Biochemist: The target is Protein NATD1 from Teleostei, with this sequence: ETARIKTMRPSSLVTSPPDSRPAVVMAQAAQMNVLDINTPLRVEHDKKRRQFNIRLNGSHDRAVLLYEYVGKKTVDLQHTEVPEAYRGREIAKHLAKAAMDFVVEEDLKAHLTCWYIQKYVKENPHPHYLEHILH

The starting minibinder is: PIDYEAVLRSPAFFRRELPRIARRAEREGISLSTAIQRFIPALLSRRRLDAWLRSQGIPLDFDNDRDIAIFIRHKQRFKRLMIRRFEEAIAQ

This is the structural model for those sequences.
Amino acid sequence: ETARIKTMRPSSLVTSPPDSRPAVVMAQAAQMNVLDINTPLRVEHDKKRRQFNIRLNGSHDRAVLLYEYVGKKTVDLQHTEVPEAYRGREIAKHLAKAAMDFVVEEDLKAHLTCWYIQKYVKENPHPHYLEHILH
Amino acid sequence: PIDYEAVLRSPAFFRRELPRIARRAEREGISLSTAIQRFIPALLSRRRLDAWLRSQGIPLDFDNDRDIAIFIRHKQRFKRLMIRRFEEAIAQ
């Protein structure tokens, strides 16, 4: 059940702060602050490629959520990935929300293959999401 | 139909496919992991996996929710195994 190729998870970080934070965490925080100011997080839904994506810092850095149709009104939410430099800033939440909203808006049934989407729904157990989940 | 069990027993298949997937990842600006995640569903498409399941005596009705769940369960099993094989190939 747990995928060996990366599903999005919070990273463990080595801490050794000269003042209050480890260099790795501070670098991520600084990078995310610059991105948040200069590059608004916009979730794009590419229906042809069956993915949701967010463009991060340029055209080649993307956070993605992949899905496939497996029946006329049934989708399988398969994979969520955020580039390592952008993890820890809740980018994947925006993808998961967009995917679940799409499922509700289109009145689809959804199978949750991706671990992150399972986690997102557990943390946001809205009845309108739960009604659409295939077990 | 594709013989998924034979594929899983062939490390050479995964070693051969990995460079092709890596090149696609580069062209599309996505990680190798994401490109593998896109490759595996194409190999386990509804048409291909359905044909294999029928060859195994498991015909499914894709208008039936229970049968869709059965299909997804088989797809998940093969996907997990293929991911493991790709991880082994990367480690080589």

Structural biologist: All the structures and binding outcomes we discuss are computed, not measured.

Biochemist: Could Ala69→Gly with Arg84→Glu, both in helix 5, give the binder a tighter hold?

Structural biologist: No, the predicted hold stays similar, so the starting design remains the parent sequence. Ala69 only grazes the target's His135, and Arg84 has no steady partner, so there may be little to lose. The candidate's placement is too uncertain to assign new contacts.

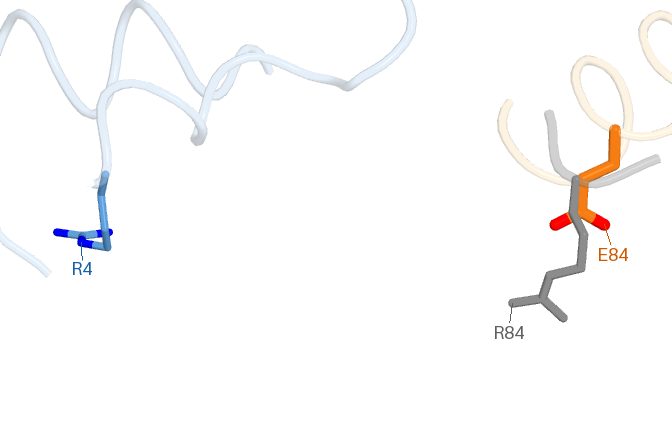
Arg84→Glu with target Arg4, showing the old side chain in gray, the new one in orange and the target in blue. Throughout, dashed lines are the polar contacts of just the one model drawn; the discussion ignores those that don't recur across predictions.

Biochemist: What happens to affinity when Thr34→Asp enters helix 3?

Structural biologist: Predicted affinity falls. Thr34 rests against target His79 and hydrogen-bonds to target Glu81 through both backbone and side chain. The candidate cannot be placed reliably, but while the binder relies on those bonds, exchanging a hydroxyl for a negative charge beside a glutamate is plausibly costly.

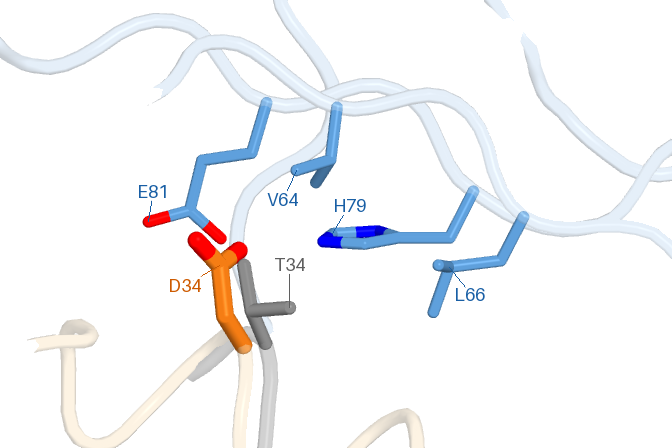
Thr34→Asp laid onto the parent's pose, with target Val64, Leu66, His79 and Glu81.

Biochemist: Would you expect Ile68→Val with Ile72→Arg, in helix 5, to destabilise the complex?

Structural biologist: Yes, it is predicted to be less stable. Ile68 brushes the target's Val70, Thr74 and Leu134, while Ile72 lies against its Val70 and His111. Shortening one hydrophobic side chain and charging the other may spoil that fit, though there is no dependable pose and neither substitution is isolated.

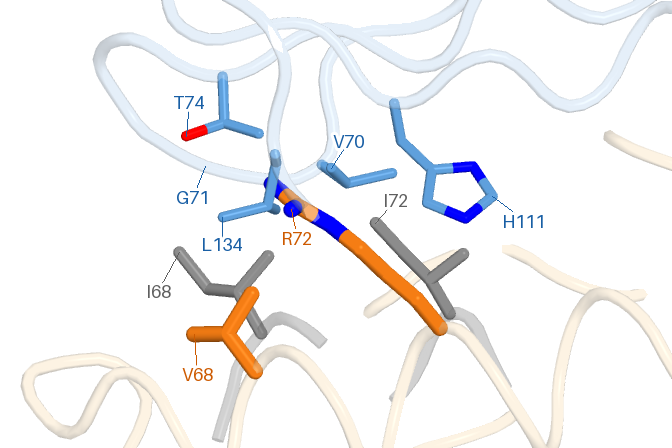
Ile68→Val and Ile72→Arg laid onto the parent's pose, with target Val70, Thr74, His111 and Leu134.

Biochemist: What consequence does Gln37→Met, in helix 3, have for binding?

Structural biologist: Predicted binding becomes far stronger, and this candidate becomes the parent sequence. Both side chains lie against target His79, but flexible, nonpolar methionine may suit the ring better than an amide does. The binder also repositions: its Ile72 meets target Asp76, and its Lys75 forms salt bridges with target Glu68 and Asp76, although its Gln76 loses a hydrogen bond to target Thr113.

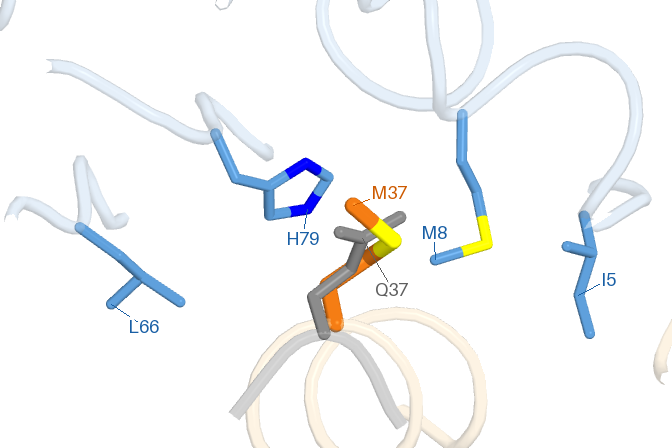
Gln37→Met with target Ile5, Met8, Leu66 and His79.

Biochemist: Compared with that parent sequence, does Arg38→Tyr with Phe62→Gln improve binding?

Structural biologist: No, modelled binding declines. In helix 3, Tyr38 keeps arginine's hydrogen bond to target Gln51 and adds contact with target Leu66. In the binder's loop, Phe62 skims target Val70 and Gly71, whereas Gln62 reaches only the latter. Binder Glu28 even gains a salt bridge with target Arg49, so the contacts do not readily explain the decline.

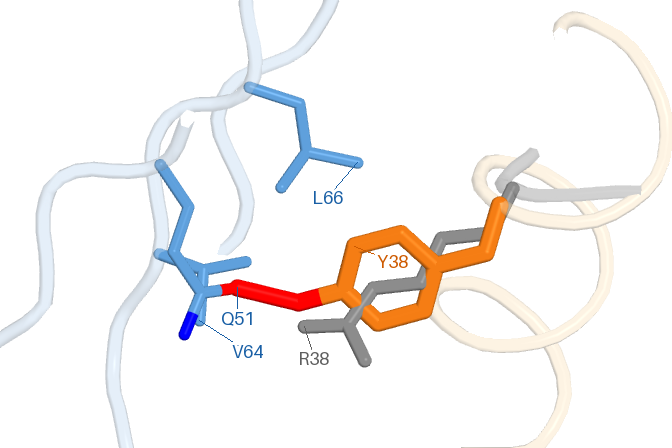
Arg38→Tyr with target Gln51, Val64 and Leu66.

Biochemist: How would binding shift if the binder took on Ile68→Tyr?

Structural biologist: It is predicted to weaken greatly. In this parent sequence, Ile68 nestles against the target's Val70 and Thr74. Tyrosine's ring may be too bulky there, although the candidate has no trustworthy pose to confirm it.

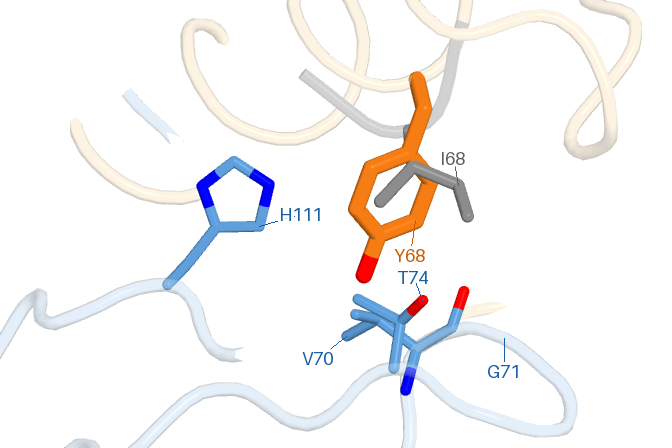
Ile68→Tyr laid onto the parent's pose, with target Val70, Gly71, Thr74 and His111.

Biochemist: Could Phe62→Val with Lys75→His tighten the hold?

Structural biologist: No, the computed hold is looser. Binder position 62 stays peripheral, with valine grazing target Gly71 and Lys72. In helix 5, Lys75's salt bridges to target Glu68 and Asp76 give way to a faint histidine contact with target Gln78. Shorter and mostly uncharged, histidine probably serves those acids poorly. Still, the substitutions come together, and other contacts change: binder Pro41 and Lys79 lose target Gln78, while binder Glu28 pairs with target Arg49.

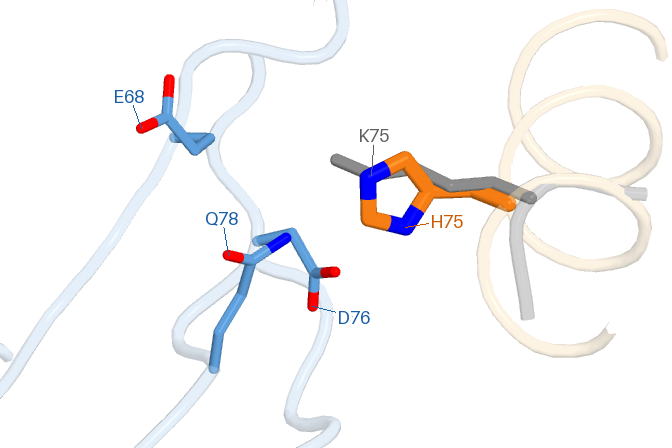
Lys75→His with target Glu68, Asp76 and Gln78.

Biochemist: What happens to affinity with Ser33→Glu and Thr34→Asp together in helix 3?

Structural biologist: Predicted affinity falls sharply. Both original hydroxyls hydrogen-bond to target Glu81, and both bonds disappear as the binder moves. Glu33 now meets target Ile5, while Asp34 sits against target Glu81 and pairs with target Arg87. Binder Arg38 gains a salt bridge to Glu81, but that apparently cannot offset replacing hydrogen-bond donors with acids.

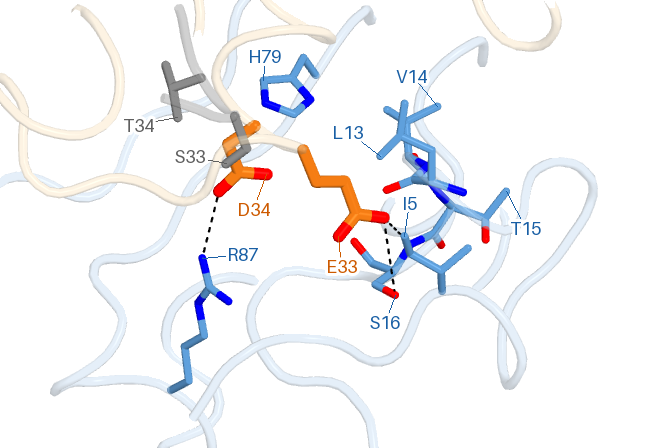
Ser33→Glu and Thr34→Asp with target Ile5, Val14, His79 and Arg87.

Biochemist: Would you expect Ile30→Arg with Ser33→Glu to destabilise the complex?

Structural biologist: No, it is predicted to be much more stable, and both substitutions join the parent sequence. Ile30, in the loop before helix 3, has no lasting contact, whereas Arg30 forms a salt bridge with target Glu81, as does binder Arg38 in the shifted pose. Glu33 trades serine's bond to Glu81 for contact with target Val14, and binder Arg46 engages target Glu68 and Val70. Losses include binder Thr34's bond to Glu81 and binder Met37's contact with target His79. Charge pairing seems to take over from hydroxyl bonding, though neither substitution can claim the gain alone.

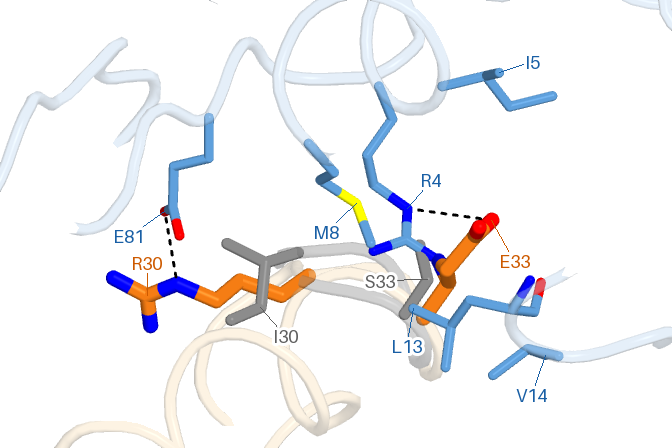
Ile30→Arg and Ser33→Glu, with the old binder laid onto the new pose, near target Ile5, Met8, Val14 and Glu81.

Biochemist: What does Ser31→Gly, in that same loop, mean for binding?

Structural biologist: Modelled binding becomes far weaker. Ser31 makes only a glancing contact with target Arg87; glycine makes no steady one, and the binder shifts. So small a loss hardly explains the result. Glycine's flexibility might unsettle the loop carrying Arg30.

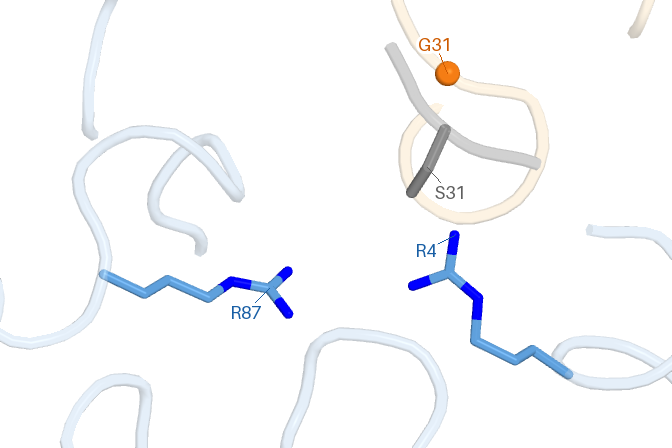
Ser31→Gly with target Arg4 and Arg87.

Biochemist: Does a candidate with Arg38→Lys and Gln76→Asn bind better than the parent sequence?

Structural biologist: No, predicted binding declines steeply. Lys38 leaves target Glu81 for the target's Gln51, Leu66 and Arg49 backbone. In helix 5, Asn76 hydrogen-bonds to target Thr113, where glutamine simply rests. As the pose changes, binder Arg30 also loses Glu81 and approaches the like-charged target Arg49. Binder Ser31 and Thr34 regain hydrogen bonds to Glu81, seemingly a poor exchange for the salt bridges.

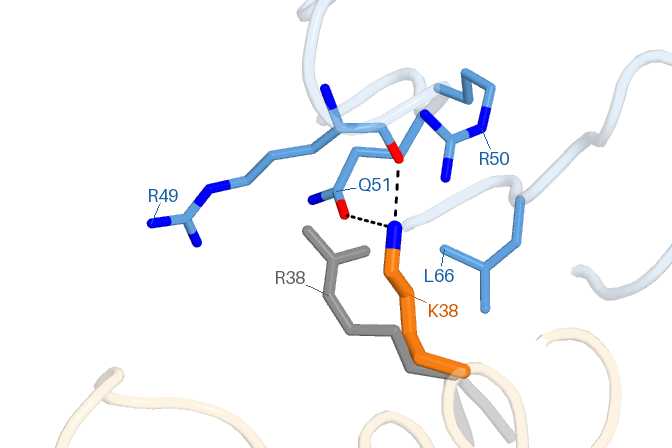
Arg38→Lys, with the old binder laid onto the new pose, near target Arg49, Gln51 and Leu66.

Biochemist: How would binding shift with Arg46→Leu, in helix 4?

Structural biologist: It is expected to weaken greatly. Leucine keeps the contact with target Val70, but the hydrogen bond from this residue's backbone to target Glu68 disappears, and binder Ile72 loses target Thr113. Since leucine has the same backbone, arginine's side chain may help position it, or favor the acidic surroundings.

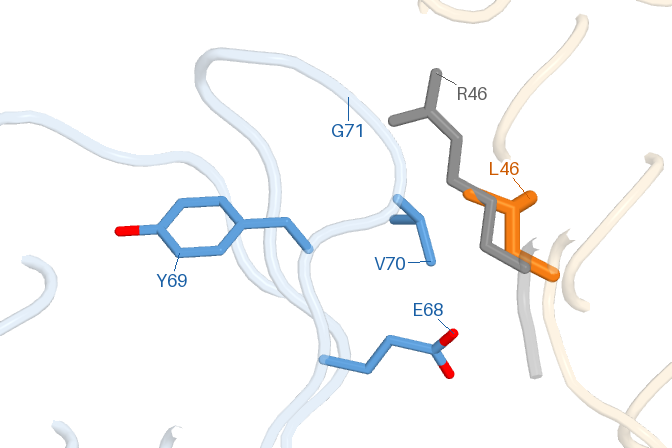
Arg46→Leu with target Glu68, Tyr69, Val70 and Gly71.

Biochemist: Could Ser45→Lys with Ile72→Ala give a tighter hold?

Structural biologist: No, the predicted hold is far looser. Ser45, in a loop, just reaches target Glu68, while Ile72 fits against the target's Asp76, His111 and Thr113. Alanine could leave a gap there, but the candidate's placement is uncertain and the lysine may contribute too.

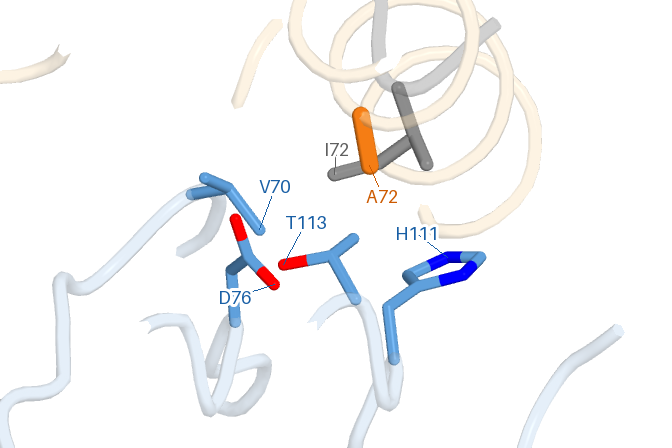
Ile72→Ala laid onto the parent's pose, with target Val70, Asp76, His111 and Thr113.

Biochemist: What happens to affinity with Arg38→Lys alone?

Structural biologist: Computed affinity falls. The salt bridge to target Glu81 dwindles to light contact with that residue and target His79. Positive charge alone seems insufficient without arginine's reach and broad guanidinium group. The drop is smaller than with Gln76→Asn included, suggesting that substitution adds harm in the pair.

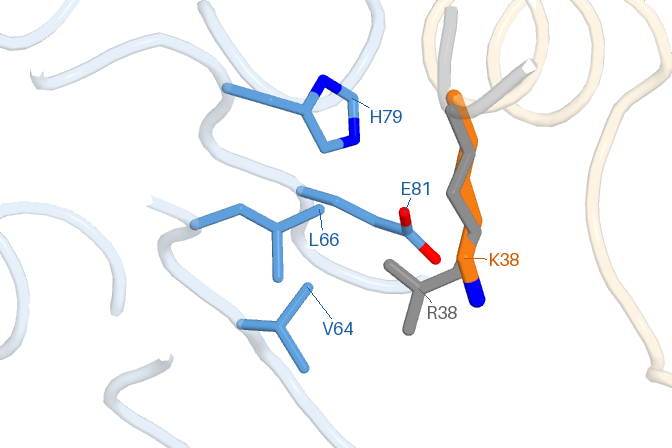
Arg38→Lys with target Val64, Leu66, His79 and Glu81.

Biochemist: Would Thr34→Lys destabilise the complex?

Structural biologist: Yes, predicted stability drops. Like threonine, lysine lies against target Glu81, and it also reaches target Pro83, but it forms no salt bridge. These contacts leave the loss unexplained; perhaps another positive charge is unwelcome near binder Arg30 and Arg38.

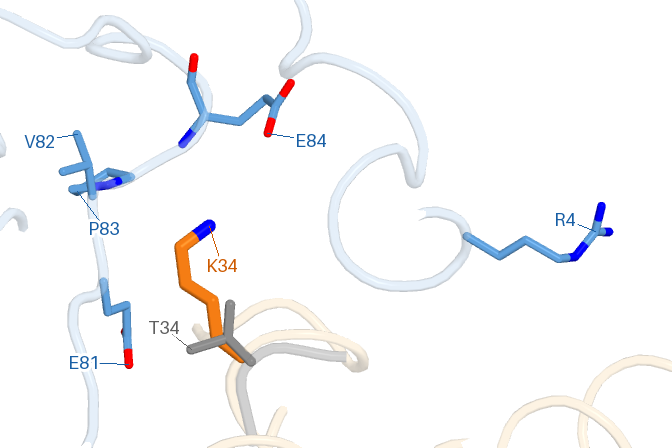
Thr34→Lys with target Arg4, Glu81 and Pro83.

Biochemist: What consequence does Arg46→Tyr have?

Structural biologist: Predicted binding becomes much weaker. Tyrosine lies along target Val70 and Gly71 but, like leucine, loses the backbone bond to target Glu68. The binder moves, its Arg30 and Arg38 lose their salt bridges to target Glu81, and its Glu33 comes close to that acid. Arg46 may therefore help align the wider interface.

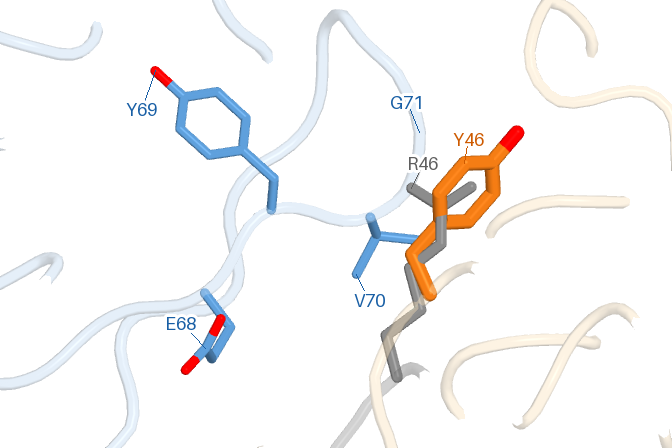
Arg46→Tyr with target Glu68, Tyr69, Val70 and Gly71.

Biochemist: Against the present parent sequence, does Thr34→Asp improve binding?

Structural biologist: No, modelled binding is on a par, and the parent sequence stays. In a shifted pose, Asp34 keeps threonine's contact with target Glu81, and a salt bridge with target Arg87 may balance the repulsion. Thr34 also has no hydrogen bond to Glu81 left to lose, which could explain why aspartate is now tolerated.

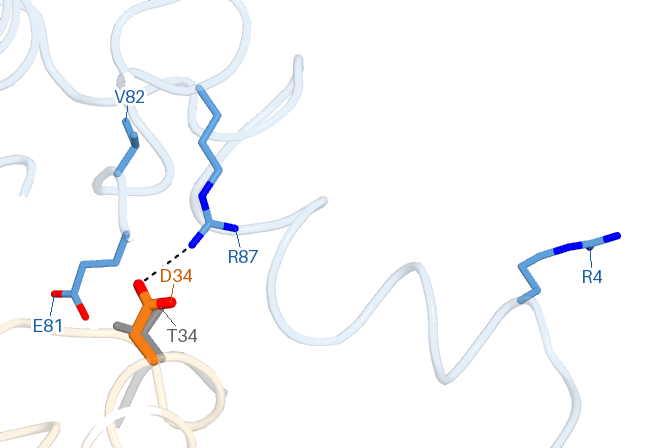
Thr34→Asp with target Arg4, Glu81, Val82 and Arg87.

Biochemist: How would binding shift with Ile83→Leu, in helix 5?

Structural biologist: It is predicted to weaken sharply. Ile83 leans on target Arg9, whereas leucine only skims target Met8, and the binder changes position. The side chains are isomers, so the fit probably depends on where they branch.

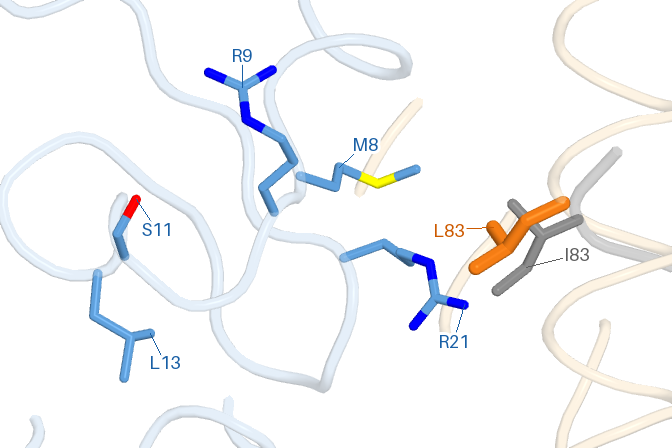
Ile83→Leu with target Met8, Arg9 and Leu13.

Biochemist: Could Thr34→Asp with Pro41→Leu, both in helix 3, tighten the hold?

Structural biologist: Yes, the predicted hold is tighter, and both are kept. Asp34 stays against target Glu81 despite their like charges. Pro41 contacts target Gln78, while Leu41 spans both Gln78 and His79. Binder Met37 also regains His79, although binder Ile72 loses target Thr113. Because Thr34→Asp alone changes little, the gain points to leucine, at least alongside aspartate, perhaps through its larger nonpolar surface and better fit to a helix.

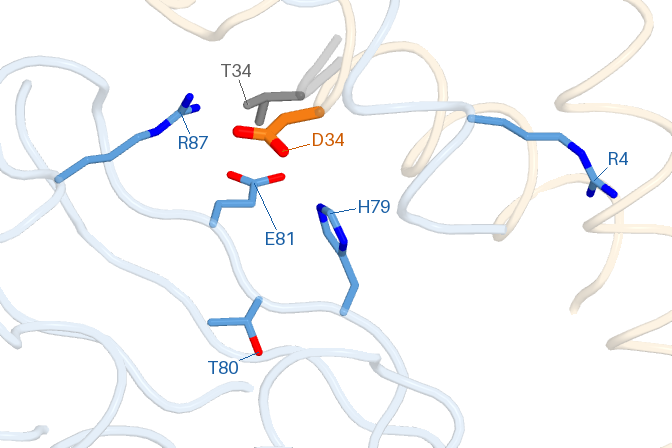
Thr34→Asp with target Arg4, His79, Glu81 and Arg87.

Biochemist: Which candidate ranks best overall?

Structural biologist: The one carrying Ile30→Arg, Ser33→Glu, Thr34→Asp, Gln37→Met and Pro41→Leu. Its interface is confidently modelled, and it is predicted to bind far better than the start. Its sequence is: PIDYEAVLRSPAFFRRELPRIARRAEREGRSLEDAIMRFILALLSRRRLDAWLRSQGIPLDFDNDRDIAIFIRHKQRFKRLMIRRFEEAIAQ

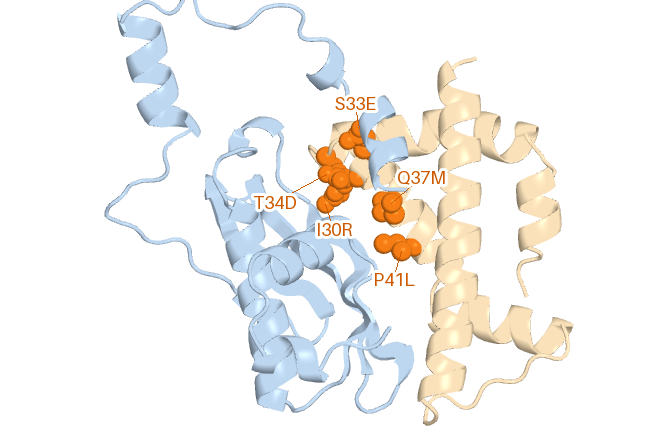
The whole final complex, with the target in pale blue, the binder in pale orange and side chains that differ from the start as orange spheres.

Biochemist: What does this target want from a binder?

Structural biologist: The predictions favor well-placed positive charges facing its acids: binder Arg30 and Arg38 at target Glu81, and binder Lys75 between target Glu68 and Asp76. They also favor arginine at binder position 46, whose backbone bonds to that Glu68.

Alongside these, they prefer nonpolar side chains of particular shapes. Binder Met37 and Leu41 cover target His79, with the leucine extending to target Gln78. Binder Ile68 fits target Val70 and Thr74, binder Ile72 fits target Asp76 and His111, and binder Ile83 meets the target's N-terminal region.

They argue against glycine at binder position 31, lysine at 34 or 38, leucine or tyrosine at 46, tyrosine at 68 and leucine at 83. Replacing Ile72 or Lys75 also looks unfavorable, though that evidence comes from paired substitutions. Acids at binder positions 33 and 34 depend on context, and are tolerated here only in candidates that also carry Arg30.